Editing a nanobody against a Collinsella plasmid stabilization protein

The binder covers a mostly helical, largely acidic face of the Collinsella plasmid stabilization protein, along with a neighboring strand. Structures and changes in binding are all computed here, and none has been measured.

Target: MAYRVYFANSVLDFIDEHVTSERVFERIEAYRELLESYPYLGAAYDPEYAAAQPPIPCRRLPIPDTPFTMYYAVDDEAQAVNVFYLDFSAANPRYRFRYLD

Starting nanobody: QVQLVESGGGLVQAGGSLRLSCTASGRTLSDFVMAWFRQAPGKERDRVSAILAKYSLEWYHDSVKGRFTISRDNAKNTVYLQMNSLKPEDTAVYYCAARPLGRRRSSDDYDYWGQGTQVTVSS

Structure prediction before any mutation:
């Protein structure tokens, strides 16, 4: 069954501020659609990574051909994917997870 | 230069469903972040759901997640709010709002607003 993909308000704000090309919007939409069928597509975020601790257990998905990485949690009971963070893939990890809802 | 017109409000029993529509004129919805807000008597106006209309990237307030669905129909230049499993606390005036893409804004800083449509959920 397909999962429902939700975006945090801070992620929509990030997209509104930083995504300026239709090509990148289309890539983000394509990966939103993939997560409906393949919620575990991204790699599990290493919970021992000291430089950047996520607020919840999550998965990390660099979006191909864009400068962005998507961070999301899977809720199997609700059949939901919650995209709670989006940032530049090259961003300094020390600032990761600073813009949350 | 953008006009928004809501419809679909009404009176419904708890557990029922309604679909709100918001039709835009003047410009295409794909230029905007579209949102539904609601305001109950004596309360502040709260954002219920939002969509980056071109790509169906959707946000929901936790109180409606799983019950409400925002969507759009580009051919009709219309955004919808499908409201299922309605509760008396969903009673409010619902407003459609739009802001242009391309600038970071606060969650309630929208440029264009509809007139509002009343939703009343009886127990």
């Amino acid at each position: 069954m397909a999962y429902r993909v939700y975006f945090a308000n801070s992620v929509l704000d990030f997209i509104d501020e930083h995504v300026t090309s239709e090509r990148v919007f289309e890539r983000i939409e394509a990966y939103r659609e993939l997560l409906e069928s393949y919620p575990y597509l991204g790699a599990a975020y290493d919970p021992e990574y000291a430089a950047a601790q996520p607020p919840i257990p999550c998965r990390r998905l660099p979006i191909p051909d864009t400068p962005f990485t998507m961070y999301y949690a899977v809720d199997d009971e609700a059949q939901a994917v919650n995209v709670f963070y989006l940032d530049f893939s090259a961003a300094n990890p020390r600032y990761r997870f600073r813009y949350l809802d | 230069q953008v006009q928004l017109v809501e419809s679909g409000g009404g009176l419904v029993q708890a557990g029922g469903s309604l679909r709100l529509s918001c039709t835009a004129s003047g410009r295409t919805l794909s230029d905007f972040v579209m949102a539904w807000f609601r305001q109950a008597p004596g309360k502040e106006r709260d954002r219920v759901s939002a969509i980056l209309a071109k790509y169906s990237l959707e946000w929901y307030h936790d109180s409606v997640k799983g019950r409400f669905t925002i969507s759009r129909d580009n051919a009709k230049n219309t955004v919808y709010l499908q409201m299922n499993s309605l509760k008396p606390e969903d009673t409010a005036v619902y407003y459609c709002a739009a802001r242009p893409l391309g600038r970071r804004r606060s969650s309630d800083d929208y440029d264009y607003w509809g007139q509002g449509t009343q939703v009343t959920v009886s127990s």

Numbering runs sequentially along each chain, with no antibody scheme. Each step edits the incumbent, the best design so far, and is compared with it.

Step 1. Binder leucine 52 to alanine. This CDR2 leucine rests against the target's Leu12 and Ile15. The edit is predicted to impair binding. The variant cannot be placed reliably, perhaps because a methyl group leaves that hydrophobic patch uncovered.

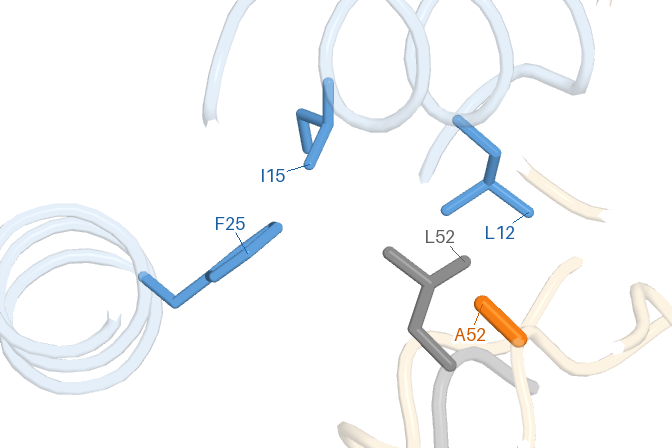
Leucine 52 to alanine, with the old side chain gray, the new one orange, and target Leu12, Ile15 and Phe25 blue. Throughout, dashed lines are the polar contacts of just the one model drawn; a bond that most other predictions lack is treated as absent in the text.

Step 2. Binder tyrosine 55 to phenylalanine. The tyrosine, also in CDR2, lies against target Phe25, Glu26 and Glu29 and hydrogen-bonds to the backbone of Glu22. The calculation disfavors the edit. No dependable pose emerges, but since only the hydroxyl is removed, that group probably helps in this acidic neighborhood.

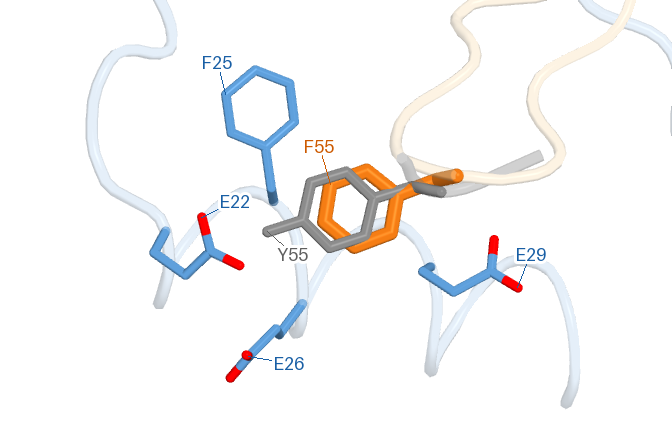
Tyrosine 55 to phenylalanine, beside target Glu22, Phe25, Glu26 and Glu29.

Step 3. Binder tyrosine 55 to arginine, replacing the same ring amid target Phe25 and the glutamates. This comes out behind in the prediction. The pose is again uncertain, and positive charge apparently cannot make up for the tyrosine's fit.

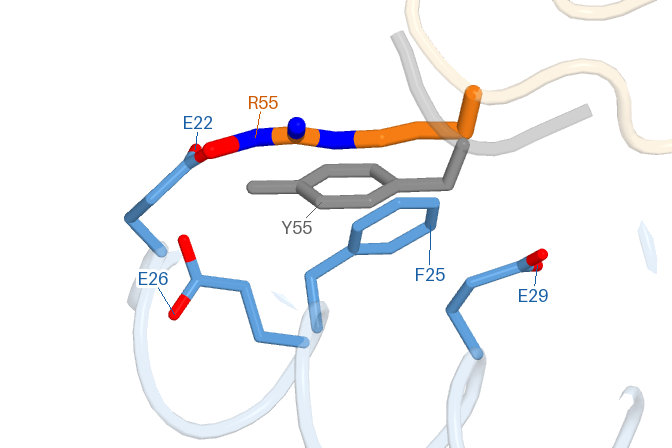
Tyrosine 55 to arginine, near target Glu22, Phe25, Glu26 and Glu29.

Step 4. Binder leucine 57 to phenylalanine. This CDR2 leucine touches target Phe7 and Arg32. The edit is expected to enhance affinity greatly and enters the incumbent. The ring keeps both contacts and adds Ile15, Ile28 and Glu29, while binder Tyr55 gains a hydrogen bond to Glu22. Phenylalanine likely fills a hydrophobic pocket between strand and helices that leucine only partly occupies.

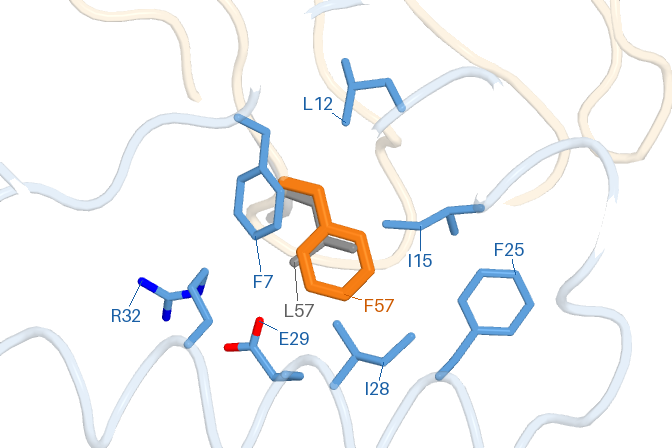
Leucine 57 to phenylalanine, among target Phe7, Ile15, Ile28, Glu29 and Arg32.

Step 5. Binder phenylalanine 57 to serine, at the position contacting target Phe7, Ile15, Ile28, Glu29 and Arg32. Binding is predicted to be severely impaired. There is no trustworthy pose, but a small polar side chain would presumably leave the pocket empty.

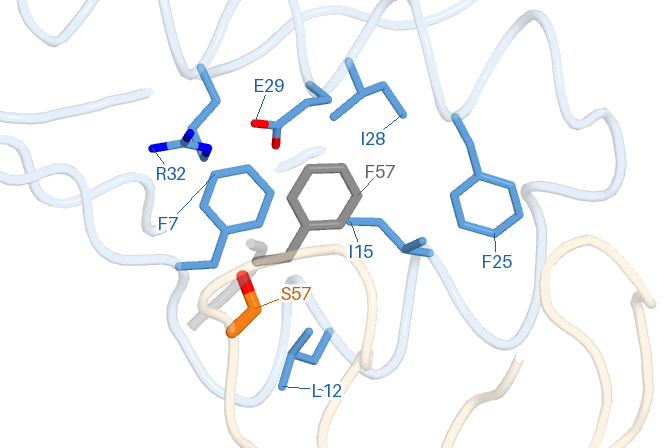
Phenylalanine 57 to serine, with target Phe7, Ile15, Ile28, Glu29 and Arg32.

Step 6. Binder glycine 102 to leucine. This CDR3 glycine hydrogen-bonds through its backbone to target Asp16. The edit is disfavored by the calculation. Leucine keeps the bond and reaches Thr20 and Phe25, but binder Leu52 loses touch with Ile15. The added bulk may disturb neighboring packing or strain the loop.

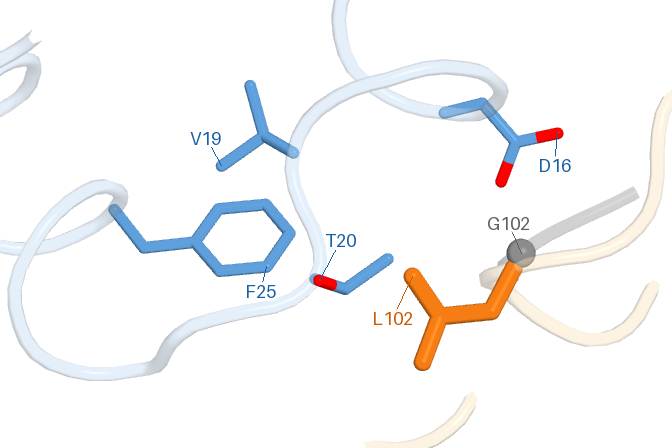
Glycine 102 to leucine, near target Asp16, Val19, Thr20 and Phe25.

Step 7. Binder leucine 52 to phenylalanine, revisiting the contact with target Leu12 and Ile15. The variant comes out ahead in the prediction and becomes the incumbent. The ring extends to Asp16 and Phe25, and the backbone of binder Ser56 gains a hydrogen bond to Glu29. Broader hydrophobic coverage seems to outweigh the losses: Tyr55's bond to target Glu22, Phe57's contact with Arg32, and Trp59's with Leu12.

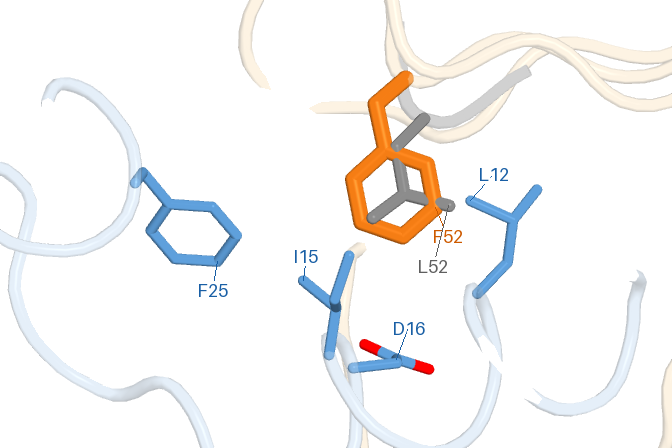
Leucine 52 to phenylalanine, against target Leu12, Ile15, Asp16 and Phe25.

Step 8. Binder phenylalanine 57 to leucine. The ring currently contacts target Phe7, Ile15, Ile28 and Glu29. This reversion is expected to reduce affinity sharply. Leucine retains only Phe7 and Ile28, though binder Trp59 regains Leu12. Evidently Phe52 does not remove the need for a large residue here.

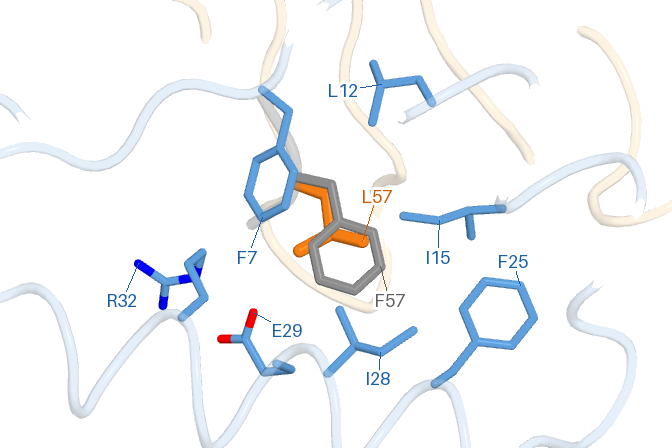
Phenylalanine 57 to leucine, amid target Phe7, Ile15, Ile28 and Glu29.

Step 9. Binder tryptophan 59 to serine. This CDR2 tryptophan covers target Ala8 and Asn9. The edit is predicted to impair binding. Serine touches Phe7, Asn9 and Leu12 and hydrogen-bonds to Asn9. Binder Arg47 rearranges its bonds to Asn9, and Ser56 loses its hold on Glu29 and Arg32. The new contacts probably cannot replace the broad indole surface.

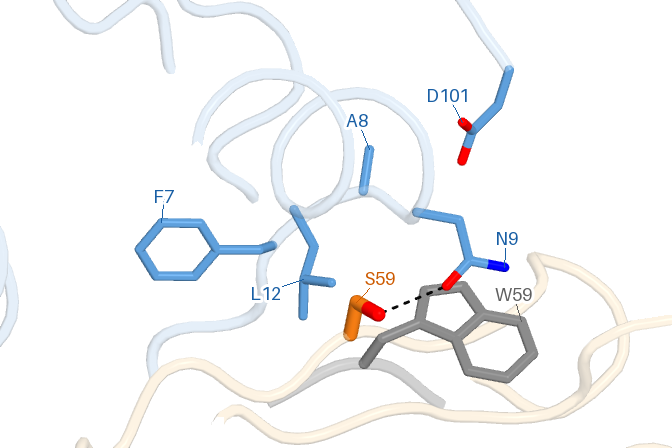
Tryptophan 59 to serine, by target Phe7, Ala8, Asn9 and Leu12.

Step 10. Binder tyrosine 55 to asparagine. In the incumbent, the tyrosine leans on target Phe25 and Glu29. The calculation strongly disfavors this edit and leaves the pose unresolved. Asparagine can form hydrogen bonds but likely lacks the necessary reach and surface.

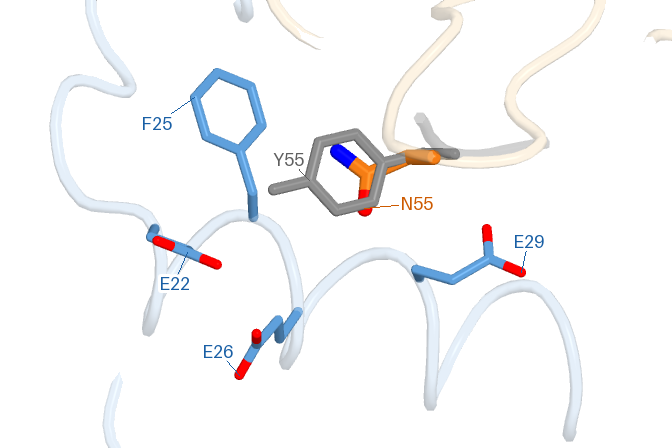
Tyrosine 55 to asparagine, with target Glu22, Phe25, Glu26 and Glu29.

Step 11. Binder serine 56 to tryptophan. This CDR2 serine touches target Arg32 and bonds through its backbone to Glu29. The variant comes out far behind in the prediction. Tryptophan contacts both residues, but the hydrogen bond is gone, suggesting that its bulk shifts the loop backbone.

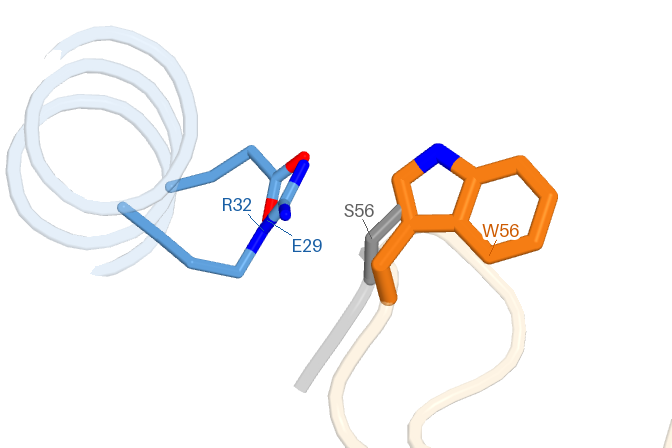
Serine 56 to tryptophan, next to target Glu29 and Arg32.

Step 12. Binder arginine 99 to serine. This CDR3 arginine forms a salt bridge with target Asp16. A large reduction in affinity is expected. The variant has no reliable placement, plausibly because short, neutral serine cannot supply that ion pair.

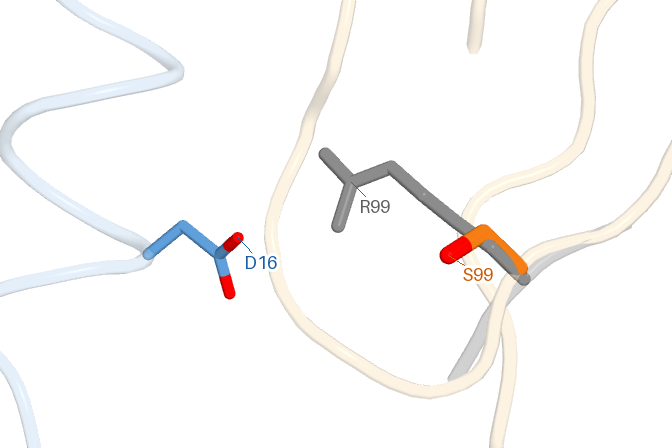
Arginine 99 to serine near target Asp16, with the variant laid onto the earlier design's pose.

Step 13. Binder tyrosine 55 to lysine, again exchanging the ring that meets target Phe25 and Glu29. The edit is predicted to impair binding badly. With the pose in doubt, the likely reading follows step 3: a flexible cation is a poor stand-in for tyrosine, despite the nearby glutamates.

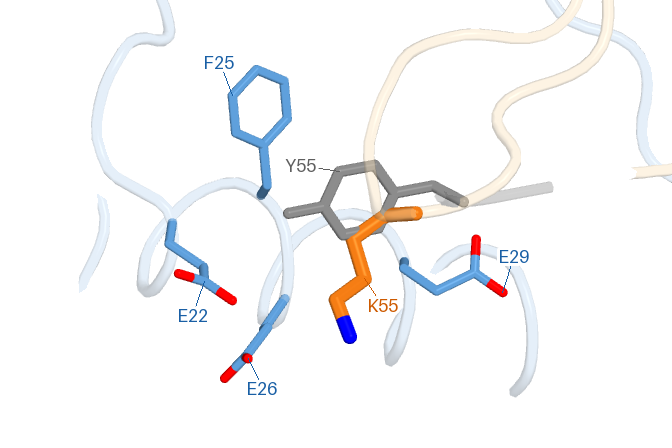
Tyrosine 55 to lysine, among target Glu22, Phe25, Glu26 and Glu29.

Step 14. Binder glutamate 58 to phenylalanine. This CDR2 glutamate makes a salt bridge with target Arg4 and a backbone-to-backbone hydrogen bond with Phe7. The edit is heavily disfavored by the calculation. The backbone bond survives and the ring lies along Arg4, Val5 and Tyr6, so the lost charge pairing is the probable cost.

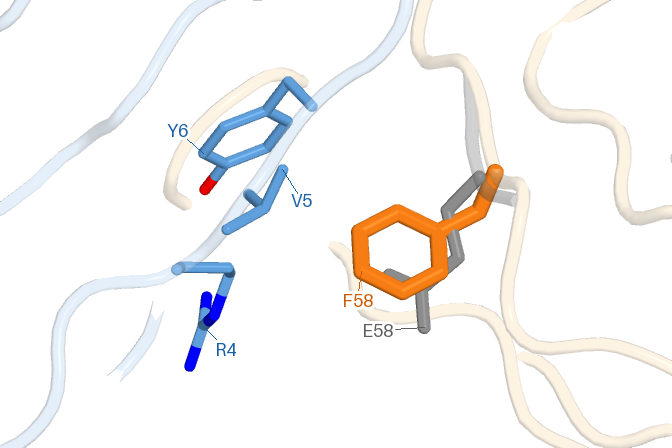
Glutamate 58 to phenylalanine, along target Arg4, Val5 and Tyr6.

Step 15. Binder leucine 101 to arginine. This CDR3 leucine only grazes target Asp16 and Phe25. The edit is predicted to improve binding and is carried forward. Arginine forms a salt bridge with Glu22 and lies against Phe25, while binder Tyr55 recovers its bond to Glu22 and Trp59 its contact with Leu12. A long, charged side chain seems to suit a site with both an acid and a ring.

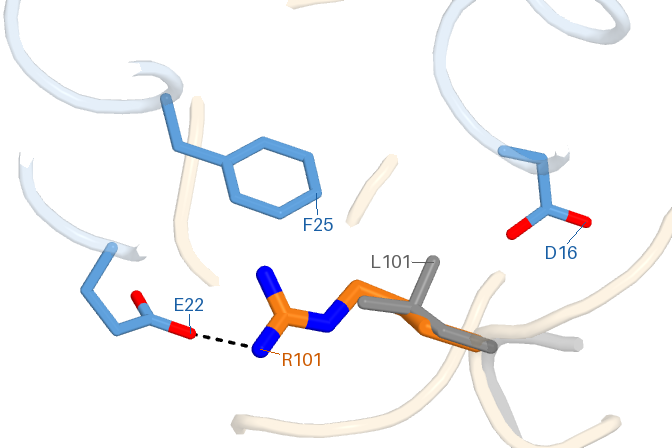
Leucine 101 to arginine, near target Asp16, Glu22 and Phe25.

Step 16. Binder arginine 101 to glycine, at the position engaging target Glu22 and Phe25. This comes out far behind in the prediction. Glycine merely brushes Asp16, and binder Glu58 loses its salt bridge to Arg4. The missing arginine contacts, perhaps with a looser loop, probably account for the drop.

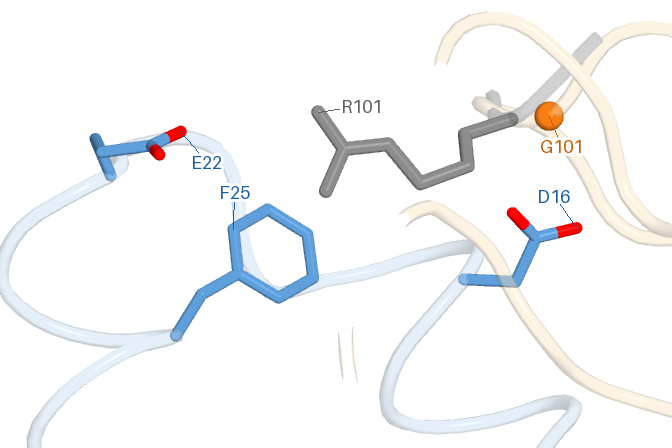
Arginine 101 to glycine, with target Asp16, Glu22 and Phe25.

The best design is the incumbent from step 15, carrying Phe52, Phe57 and Arg101. It is predicted to bind far better than the starting nanobody, with a confidently modelled interface.

Final nanobody: QVQLVESGGGLVQAGGSLRLSCTASGRTLSDFVMAWFRQAPGKERDRVSAIFAKYSFEWYHDSVKGRFTISRDNAKNTVYLQMNSLKPEDTAVYYCAARPRGRRRSSDDYDYWGQGTQVTVSS

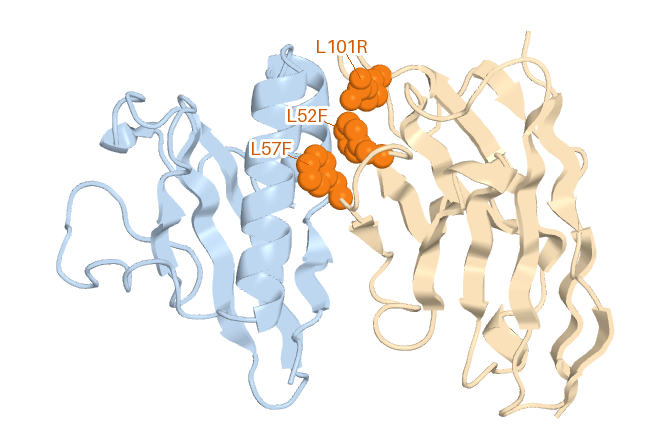
The whole final complex, with the target pale blue, the binder pale orange, and side chains that differ from the start as orange spheres.

Against this target, the predictions favor an aromatic CDR2 core flanked by matched charges. Binder position 57 prefers phenylalanine, reaching target Phe7, Ile15, Phe25 and Ile28, and position 52 prefers another over Leu12, Ile15 and Phe25. Tyr55 outperforms every replacement tried, and Trp59 is worth keeping over target Ala8, Asn9 and Leu12. Around this core, the calculation favors binder arginines at 99 and 101, facing target Asp16 and Glu22, and a glutamate at 58, facing Arg4.

The predictions argue against shrinking the aromatics, removing those charges, or putting a cation at 55 just because acids are close. They also discourage bulk at binder Ser56 and Gly102, whose backbones bond to the target: added contacts do not help at either position.